# A nanobody against an acidic helical surface

How can a binder grip a surface where greasy side chains lie among many charged ones? Covering nonpolar groups releases ordered water, but covering a charge is costly unless it gains a partner. This mostly helical, largely acidic site on a bacterial nucleotidyltransferase substrate-binding protein poses that problem.

All structures and binding effects here are predicted by computation, with no experimental measurements behind them.

Target sequence: MRKSEVVLKIQAFERALERLKEAVERAVDDLDKDGVIQRFEFTVELLWKTLKAVLEYHGVECYSPRNCIKEAFKANLIDDDEIIFDMLEDRNLSSHVYSKEMSEKIFERIKNVYLEYLERLDLRARL

Starting nanobody: DVQLVESGGGLVQPGGSLRLSCAASESFKIGYRMAWYRQGPGEQRELVAVIRVTGVTKYADSVKGRFTISRDNAKNMVYLLMSNLRPEDTAVYYCNRVKGGPWGQGTQVTVSS

This is the structural model for those sequences.
Amino acid sequence: MRKSEVVLKIQAFERALERLKEAVERAVDDLDKDGVIQRFEFTVELLWKTLKAVLEYHGVECYSPRNCIKEAFKANLIDDDEIIFDMLEDRNLSSHVYSKEMSEKIFERIKNVYLEYLERLDLRARL
Amino acid sequence: DVQLVESGGGLVQPGGSLRLSCAASESFKIGYRMAWYRQGPGEQRELVAVIRVTGVTKYADSVKGRFTISRDNAKNMVYLLMSNLRPEDTAVYYCNRVKGGPWGQGTQVTVSS
Repeated sequence: MRKSEVVLKIQAFERALERLKEAVERAVDDLDKDGVIQRFEFTVELLWKTLKAVLEYHGVECYSPRNCIKEAFKANLIDDDEIIFDMLEDRNLSSHVYSKEMSEKIFERIKNVYLEYLERLDLRARL
Repeated sequence: DVQLVESGGGLVQPGGSLRLSCAASESFKIGYRMAWYRQGPGEQRELVAVIRVTGVTKYADSVKGRFTISRDNAKNMVYLLMSNLRPEDTAVYYCNRVKGGPWGQGTQVTVSS
């Protein structure tokens, strides 16, 4: 994959992350929180696909979200694979469970844990 | 250095309860998997309980049903509620990330009549 194509993927992830941050800052009711979770799901999807693109630029292949996260950790693109595995788990839970209680817990983890970790990522520096 | 401060230990009678707290410094987040460990006199540090960011827990067999690990992500705190304490629970208790990191001073728990 060409460097310019990888940069475009990083930019798409960064835009998704900014939209997620804005939604978290504005969230006050259940509809707002559902919007945060939806943006989180999209952001996590873009994250592992962007990591895949960065890895491929460096000659490393990966084929699944979990495999790509492990390879990114081995390559020092990320400093913690377990938190991203937890994000993937929450993305999967939010897609299959309609409990208000579970949605609130996922929102709480996005607001207090996941957003900060995602903001620390600097994938451009890894090209 | 990242700073973890354990507190809430003390002397307690068998059957008693204690609640341990782990506070992380402002520069350290408990955003990862967190654990409580304990070390008795002359023993190796052993894992007591683990809590994932998602709230999923795992316990050592020796403490199942008596100890409860919890976390408050907004306050950057991890807790260990210890109930029905026994003399063999006597140890210095430490919190840390599962992947490791600097150890705090720990908090002494002594269970004695």

Residues are numbered sequentially along each chain, not by an antibody scheme. Every change is in the binder, whose recognition loops are CDR1, CDR2 and CDR3. Each variant is built on and compared with the baseline, the best design so far.

## 1. What does Y32R do in CDR1?

Result: Predicted affinity falls. The binder's Y32 rests against target D80, I83 and Y117 and hydrogen-bonds to target R120. With arginine, no reliable pose emerges. Giving up an aromatic ring and placing a positive charge near target R120 may both be costly.

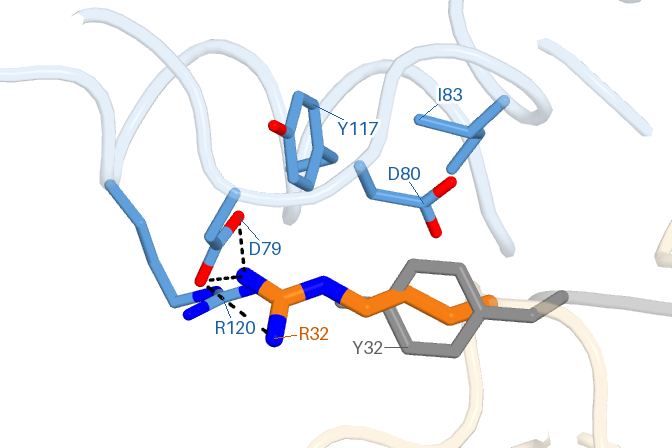
Y32R with target D80, I83, Y117 and R120; close-ups show old side chains in gray, new ones in orange and target residues in blue. In every panel, a dashed line is a polar contact in that particular model; only those that persist from model to model count as bonds in the text.

## 2. How do R33K in CDR1 and K99R in CDR3 fare?

Result: The pair ranks worse. In the baseline, binder R33 forms salt bridges with target E82 and D86, and binder K99 with target D81. Both charges are preserved, yet the variant's placement is uncertain. Charge alone seems insufficient, though neither change can be singled out.

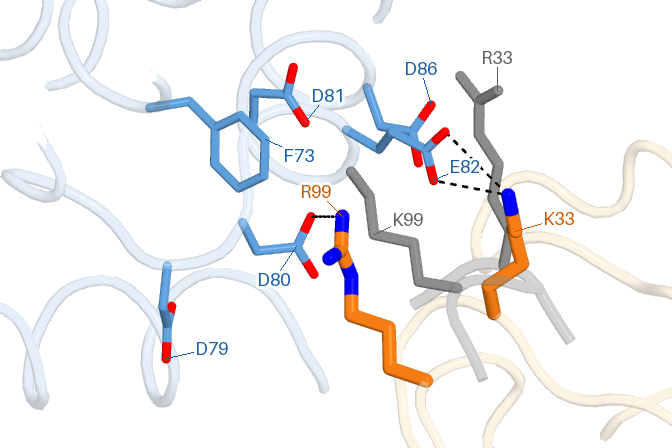
R33K and K99R with target D81, E82 and D86.

## 3. What follows from I30L in CDR1?

Result: Computed binding goes down. Binder I30 has no persistent contact with the target, and the leucine variant has no dependable pose. The contacts do not explain this; an effect on loop shape is possible.

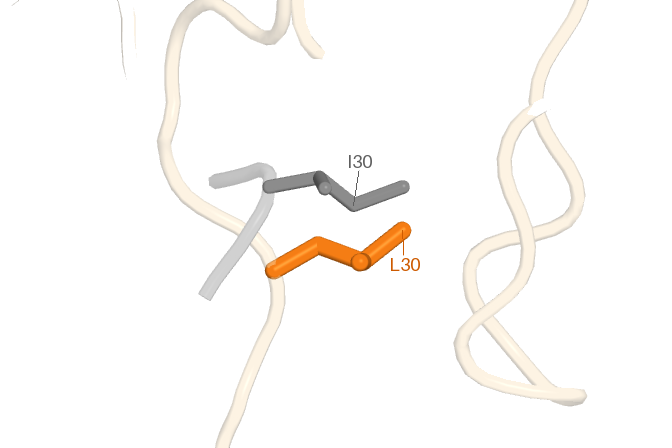
I30L, with no target residue near enough to be drawn.

## 4. How does G31I in CDR1 compare?

Result: It is inferior by the score. Binder G31 only grazes target I83 and V113. Isoleucine offers more nonpolar surface, but the complex is not predicted with confidence. Branching right beside the backbone may suit this loop poorly.

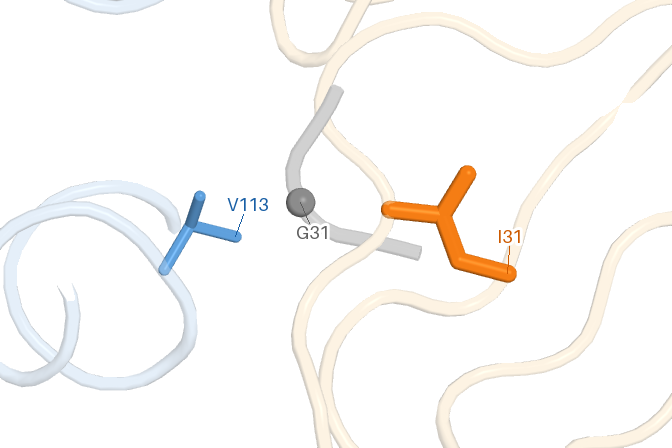
G31I, laid onto the baseline pose, with target V113.

## 5. What about G31P at the same position?

Result: Proline is computed to be unfavorable. Glycine's faint contact with target I83 and V113 gives way to an uncertain pose. Proline restricts the backbone and removes its amide hydrogen, which the loop may not tolerate here.

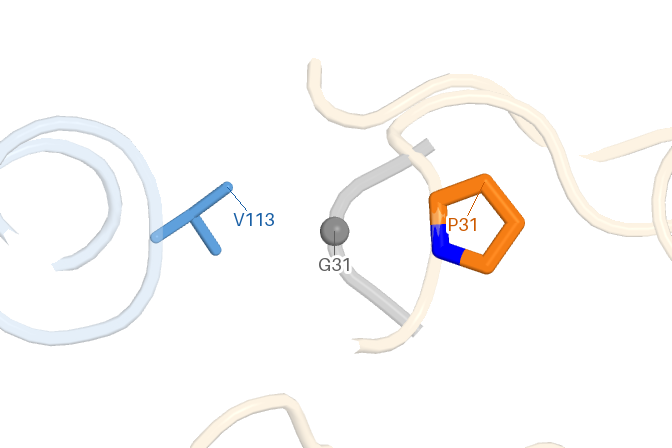
G31P, laid onto the baseline pose, with target V113.

## 6. What happens with Y32L and R33N in CDR1?

Result: Predicted affinity drops. Leucine cannot make the hydrogen bond from binder Y32 to target R120, and asparagine cannot make the salt bridges from binder R33 to target E82 and D86. No trustworthy pose is found, and either change could be responsible.

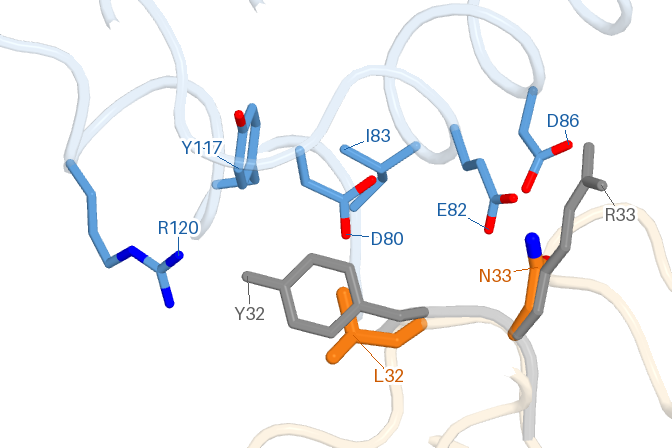
Y32L and R33N, laid onto the baseline pose, with target E82, I83, D86, Y117 and R120.

## 7. How do V53K and T54E affect CDR2?

Result: The variant ranks worse. Binder V53 nestles among target D86, R109, V113 and Y114, while binder T54 touches the first two and makes a backbone hydrogen bond with R109. The variant's pose is unresolved. Two new charges may be hard to accommodate in this partly nonpolar spot.

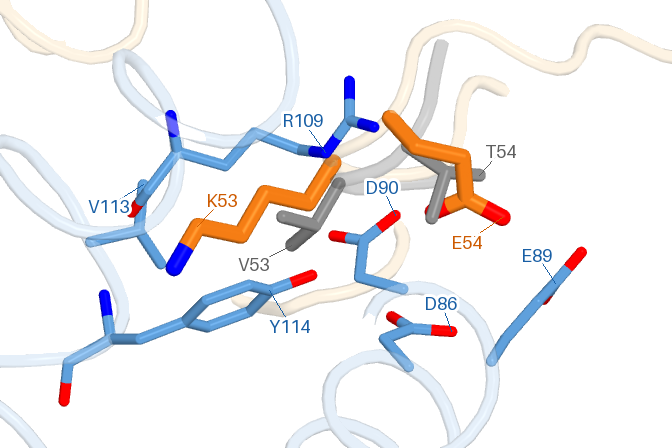
V53K and T54E, laid onto the baseline pose, with target D86, R109, V113 and Y114.

## 8. What is the effect of G31K in CDR1?

Result: Computed binding decreases. Lysine puts a charge where glycine just brushes target I83 and V113, and no convincing pose results. Any attraction to nearby target E116 appears insufficient, perhaps because target R120 is also close.

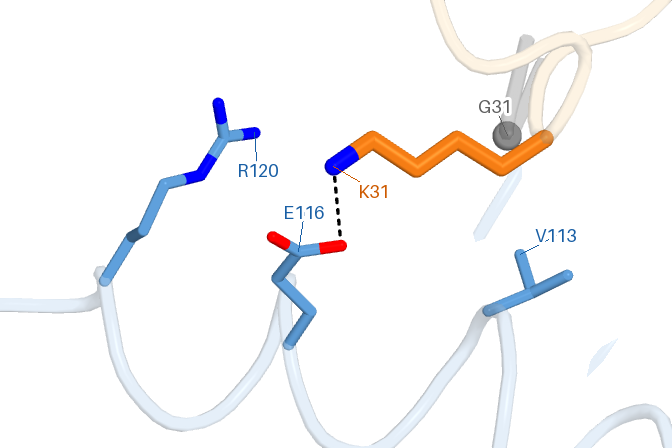
G31K with target V113, E116 and R120.

## 9. Where do V53H and T54W in CDR2 rank?

Result: Together they are inferior by the score. Two rings replace the compact binder residues that fit against target D86 and R109, and the binder can no longer be placed reliably. Crowding is plausible, but could come from either change.

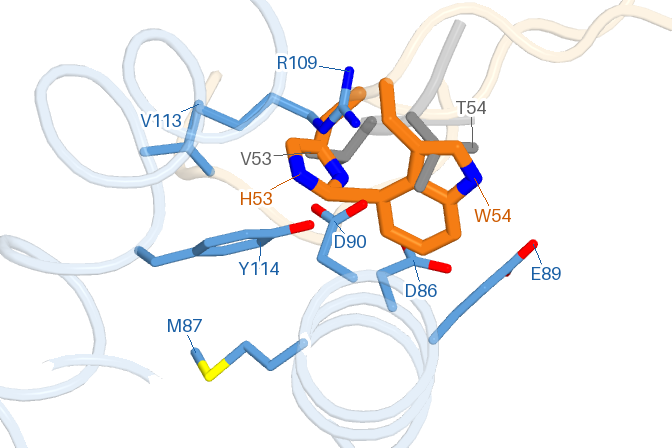
V53H and T54W, laid onto the baseline pose, with target D86, R109, V113 and Y114.

## 10. What comes of Y32F in CDR1 with R52H in CDR2?

Result: The combination is computed to be unfavorable. Phenylalanine lacks the hydroxyl of binder Y32, which hydrogen-bonds to target R120. Histidine, shorter and mostly neutral, is an unlikely substitute in the salt bridges from binder R52 to target D86 and E89. The pose is uncertain, and the two effects cannot be separated.

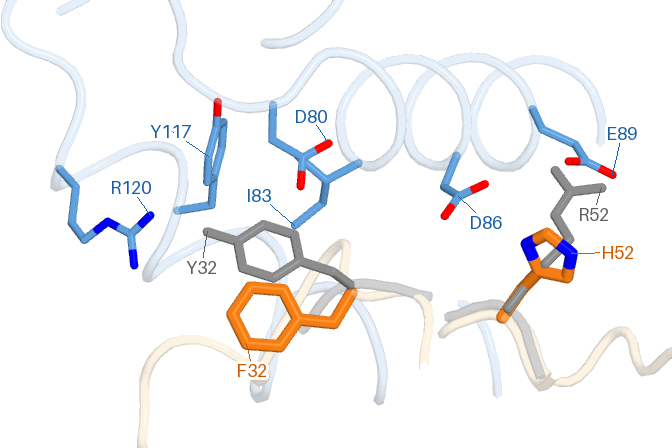
Y32F and R52H, laid onto the baseline pose, with target D86, E89, Y117 and R120.

## 11. What does V53Y do on its own in CDR2?

Result: Predicted affinity declines, and no pose is well supported. This variant isolates binder position 53, suggesting that the space between target D86, R109, V113 and Y114 fits valine better than a large ring.

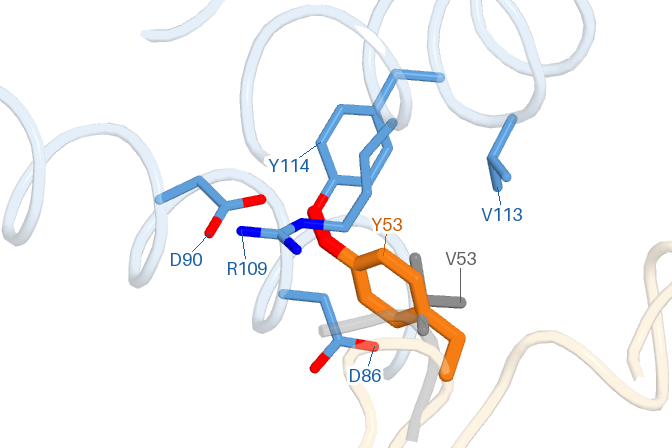
V53Y with target D86, R109, V113 and Y114.

## 12. How do R33P in CDR1 and V98L in CDR3 fare?

Result: Predicted affinity rises sharply, and this variant becomes the baseline. Binder P33 gives up arginine's salt bridges to target E82 and D86 and lies against target E82 and I83. Binder L98 reaches target E82, whereas valine had no lasting contact.

Binder R52 trades its salt bridge to target E89 for one to E82, hydrogen-bonds to that residue's backbone and presses against target D86. Binder Y32 loses contact with target D80, and binder T54 with target D86. The gain may come from closer nonpolar packing while R52 takes over the charge pairing, but neither change can claim it alone.

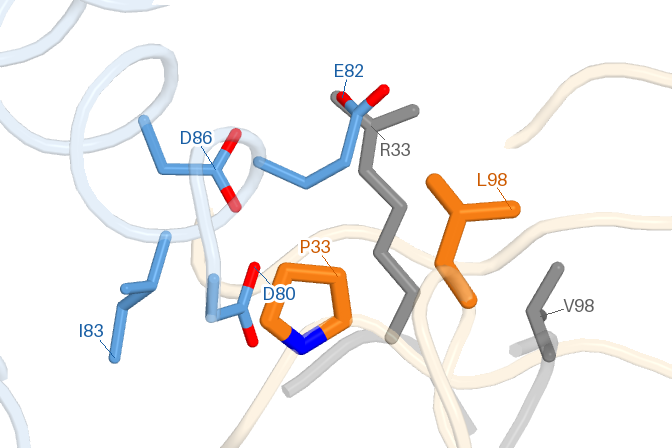
R33P and V98L with target E82, I83 and D86.

## 13. What does Y32L in CDR1 do to this baseline?

Result: It ranks worse. Binder Y32 now spans target I83, V113 and Y117, while leucine reaches only I83. Binder K29 gains a salt bridge to target E116, apparently too little to replace the ring's broad coverage.

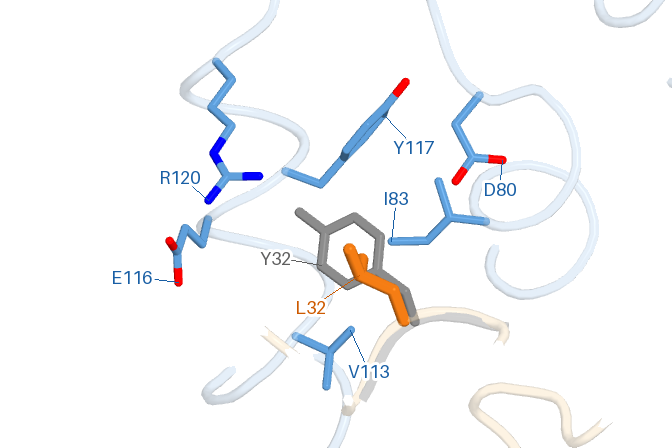
Y32L with target I83, V113, E116 and Y117.

## 14. How does G31L in CDR1 compare?

Result: Computed binding goes up by a large margin, and the change is carried forward. Glycine scarcely meets target V113, whereas leucine contacts target V113, E116 and Y117. Binder K29 gains a salt bridge to target E116. Binder Y32 leaves target V113, touches D80 and hydrogen-bonds to D79, while binder T54 loses its packing with target R109.

Leucine probably covers nonpolar surface that glycine leaves open. It is uncharged and branches farther from the backbone than isoleucine. However, isoleucine, proline and lysine were tried on the starting design, so the different baseline may also matter.

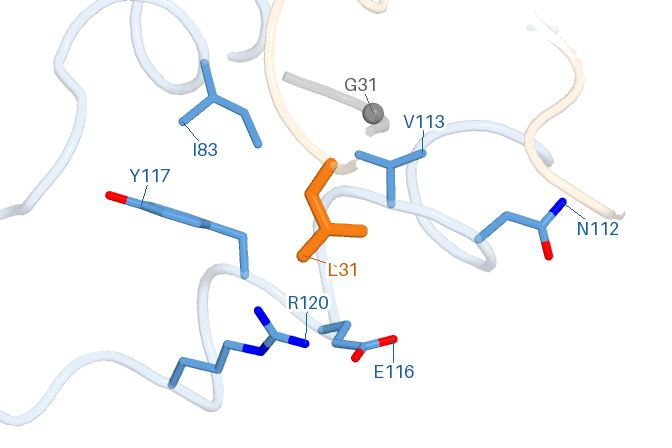
G31L, with the old binder laid onto the new pose, beside target V113, E116 and Y117.

## 15. What follows from K29R in CDR1 and V53P in CDR2?

Result: The pair is far inferior by the score and yields no credible pose. In the baseline, binder K29 pairs with target E116, and binder V53 makes a backbone hydrogen bond with target D86 alongside its packing. Proline has no amide hydrogen and could break that bond, though arginine may also contribute.

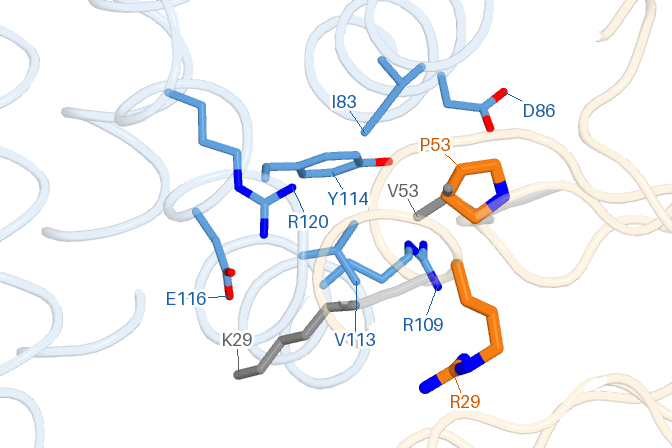
K29R and V53P, laid onto the baseline pose, with target D86, V113, Y114 and E116.

## 16. What happens with P33S in CDR1 and K99R in CDR3?

Result: Predicted affinity falls steeply. Serine loses proline's contacts with target E82 and I83 and only skims target D86. Arginine keeps lysine's contacts with target F73, D81 and E82, including both salt bridges, and also touches D80.

Elsewhere, binder K29 and L31 both lose target E116, while binder Y32 regains target V113 and binder T54 regains target R109. The losses point toward serine unsettling CDR1, but this is an inference, since neither change is tested alone.

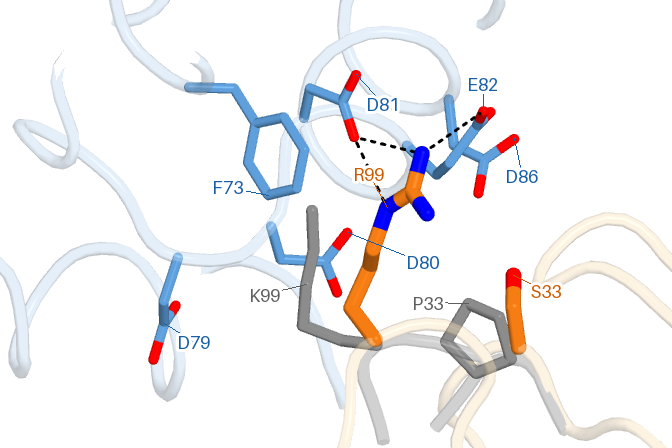
P33S and K99R, with the old binder laid onto the new pose, beside target F73, D81, E82 and D86.

## What does this target want from a binder?

The best design is variant 14, carrying G31L, R33P and V98L. It ranks far better than the start, and its interface is predicted with confidence.

Final nanobody: DVQLVESGGGLVQPGGSLRLSCAASESFKILYPMAWYRQGPGEQRELVAVIRVTGVTKYADSVKGRFTISRDNAKNMVYLLMSNLRPEDTAVYYCNRLKGGPWGQGTQVTVSS

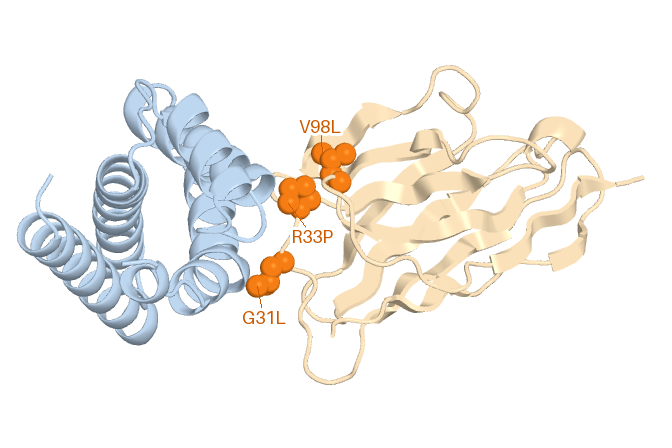
The final complex, with the target pale blue, the binder pale orange and side chains that differ from the start as orange spheres.

The predictions favor close nonpolar contact across the target's helices. That means leucine at binder position 31 against target V113 and Y117, tyrosine at 32 covering target Y117 and hydrogen-bonding to D79, and a compact valine at 53 beside target V113 and Y114. Binder P33 and L98, favored as a pair, lie against target E82, with the proline also reaching I83.

Around these contacts, the favored design matches the target's acids with positive side chains. Binder K29 pairs with target E116, binder R52 with target E82 and D86, binder R97 with target D80, and binder K99 with target D81 and E82.

The predictions argue against leucine at binder position 30, against isoleucine, proline or lysine at 31 in the starting loop, and against losing the ring at 32 or adding one at 53. Every tested pair that alters binder position 29, 52, 54 or 99 also ranks worse, although individual blame is unknown. Overall, they favor well-fitted side chains and specific charge pairs over simply adding positive charge to face an acidic surface.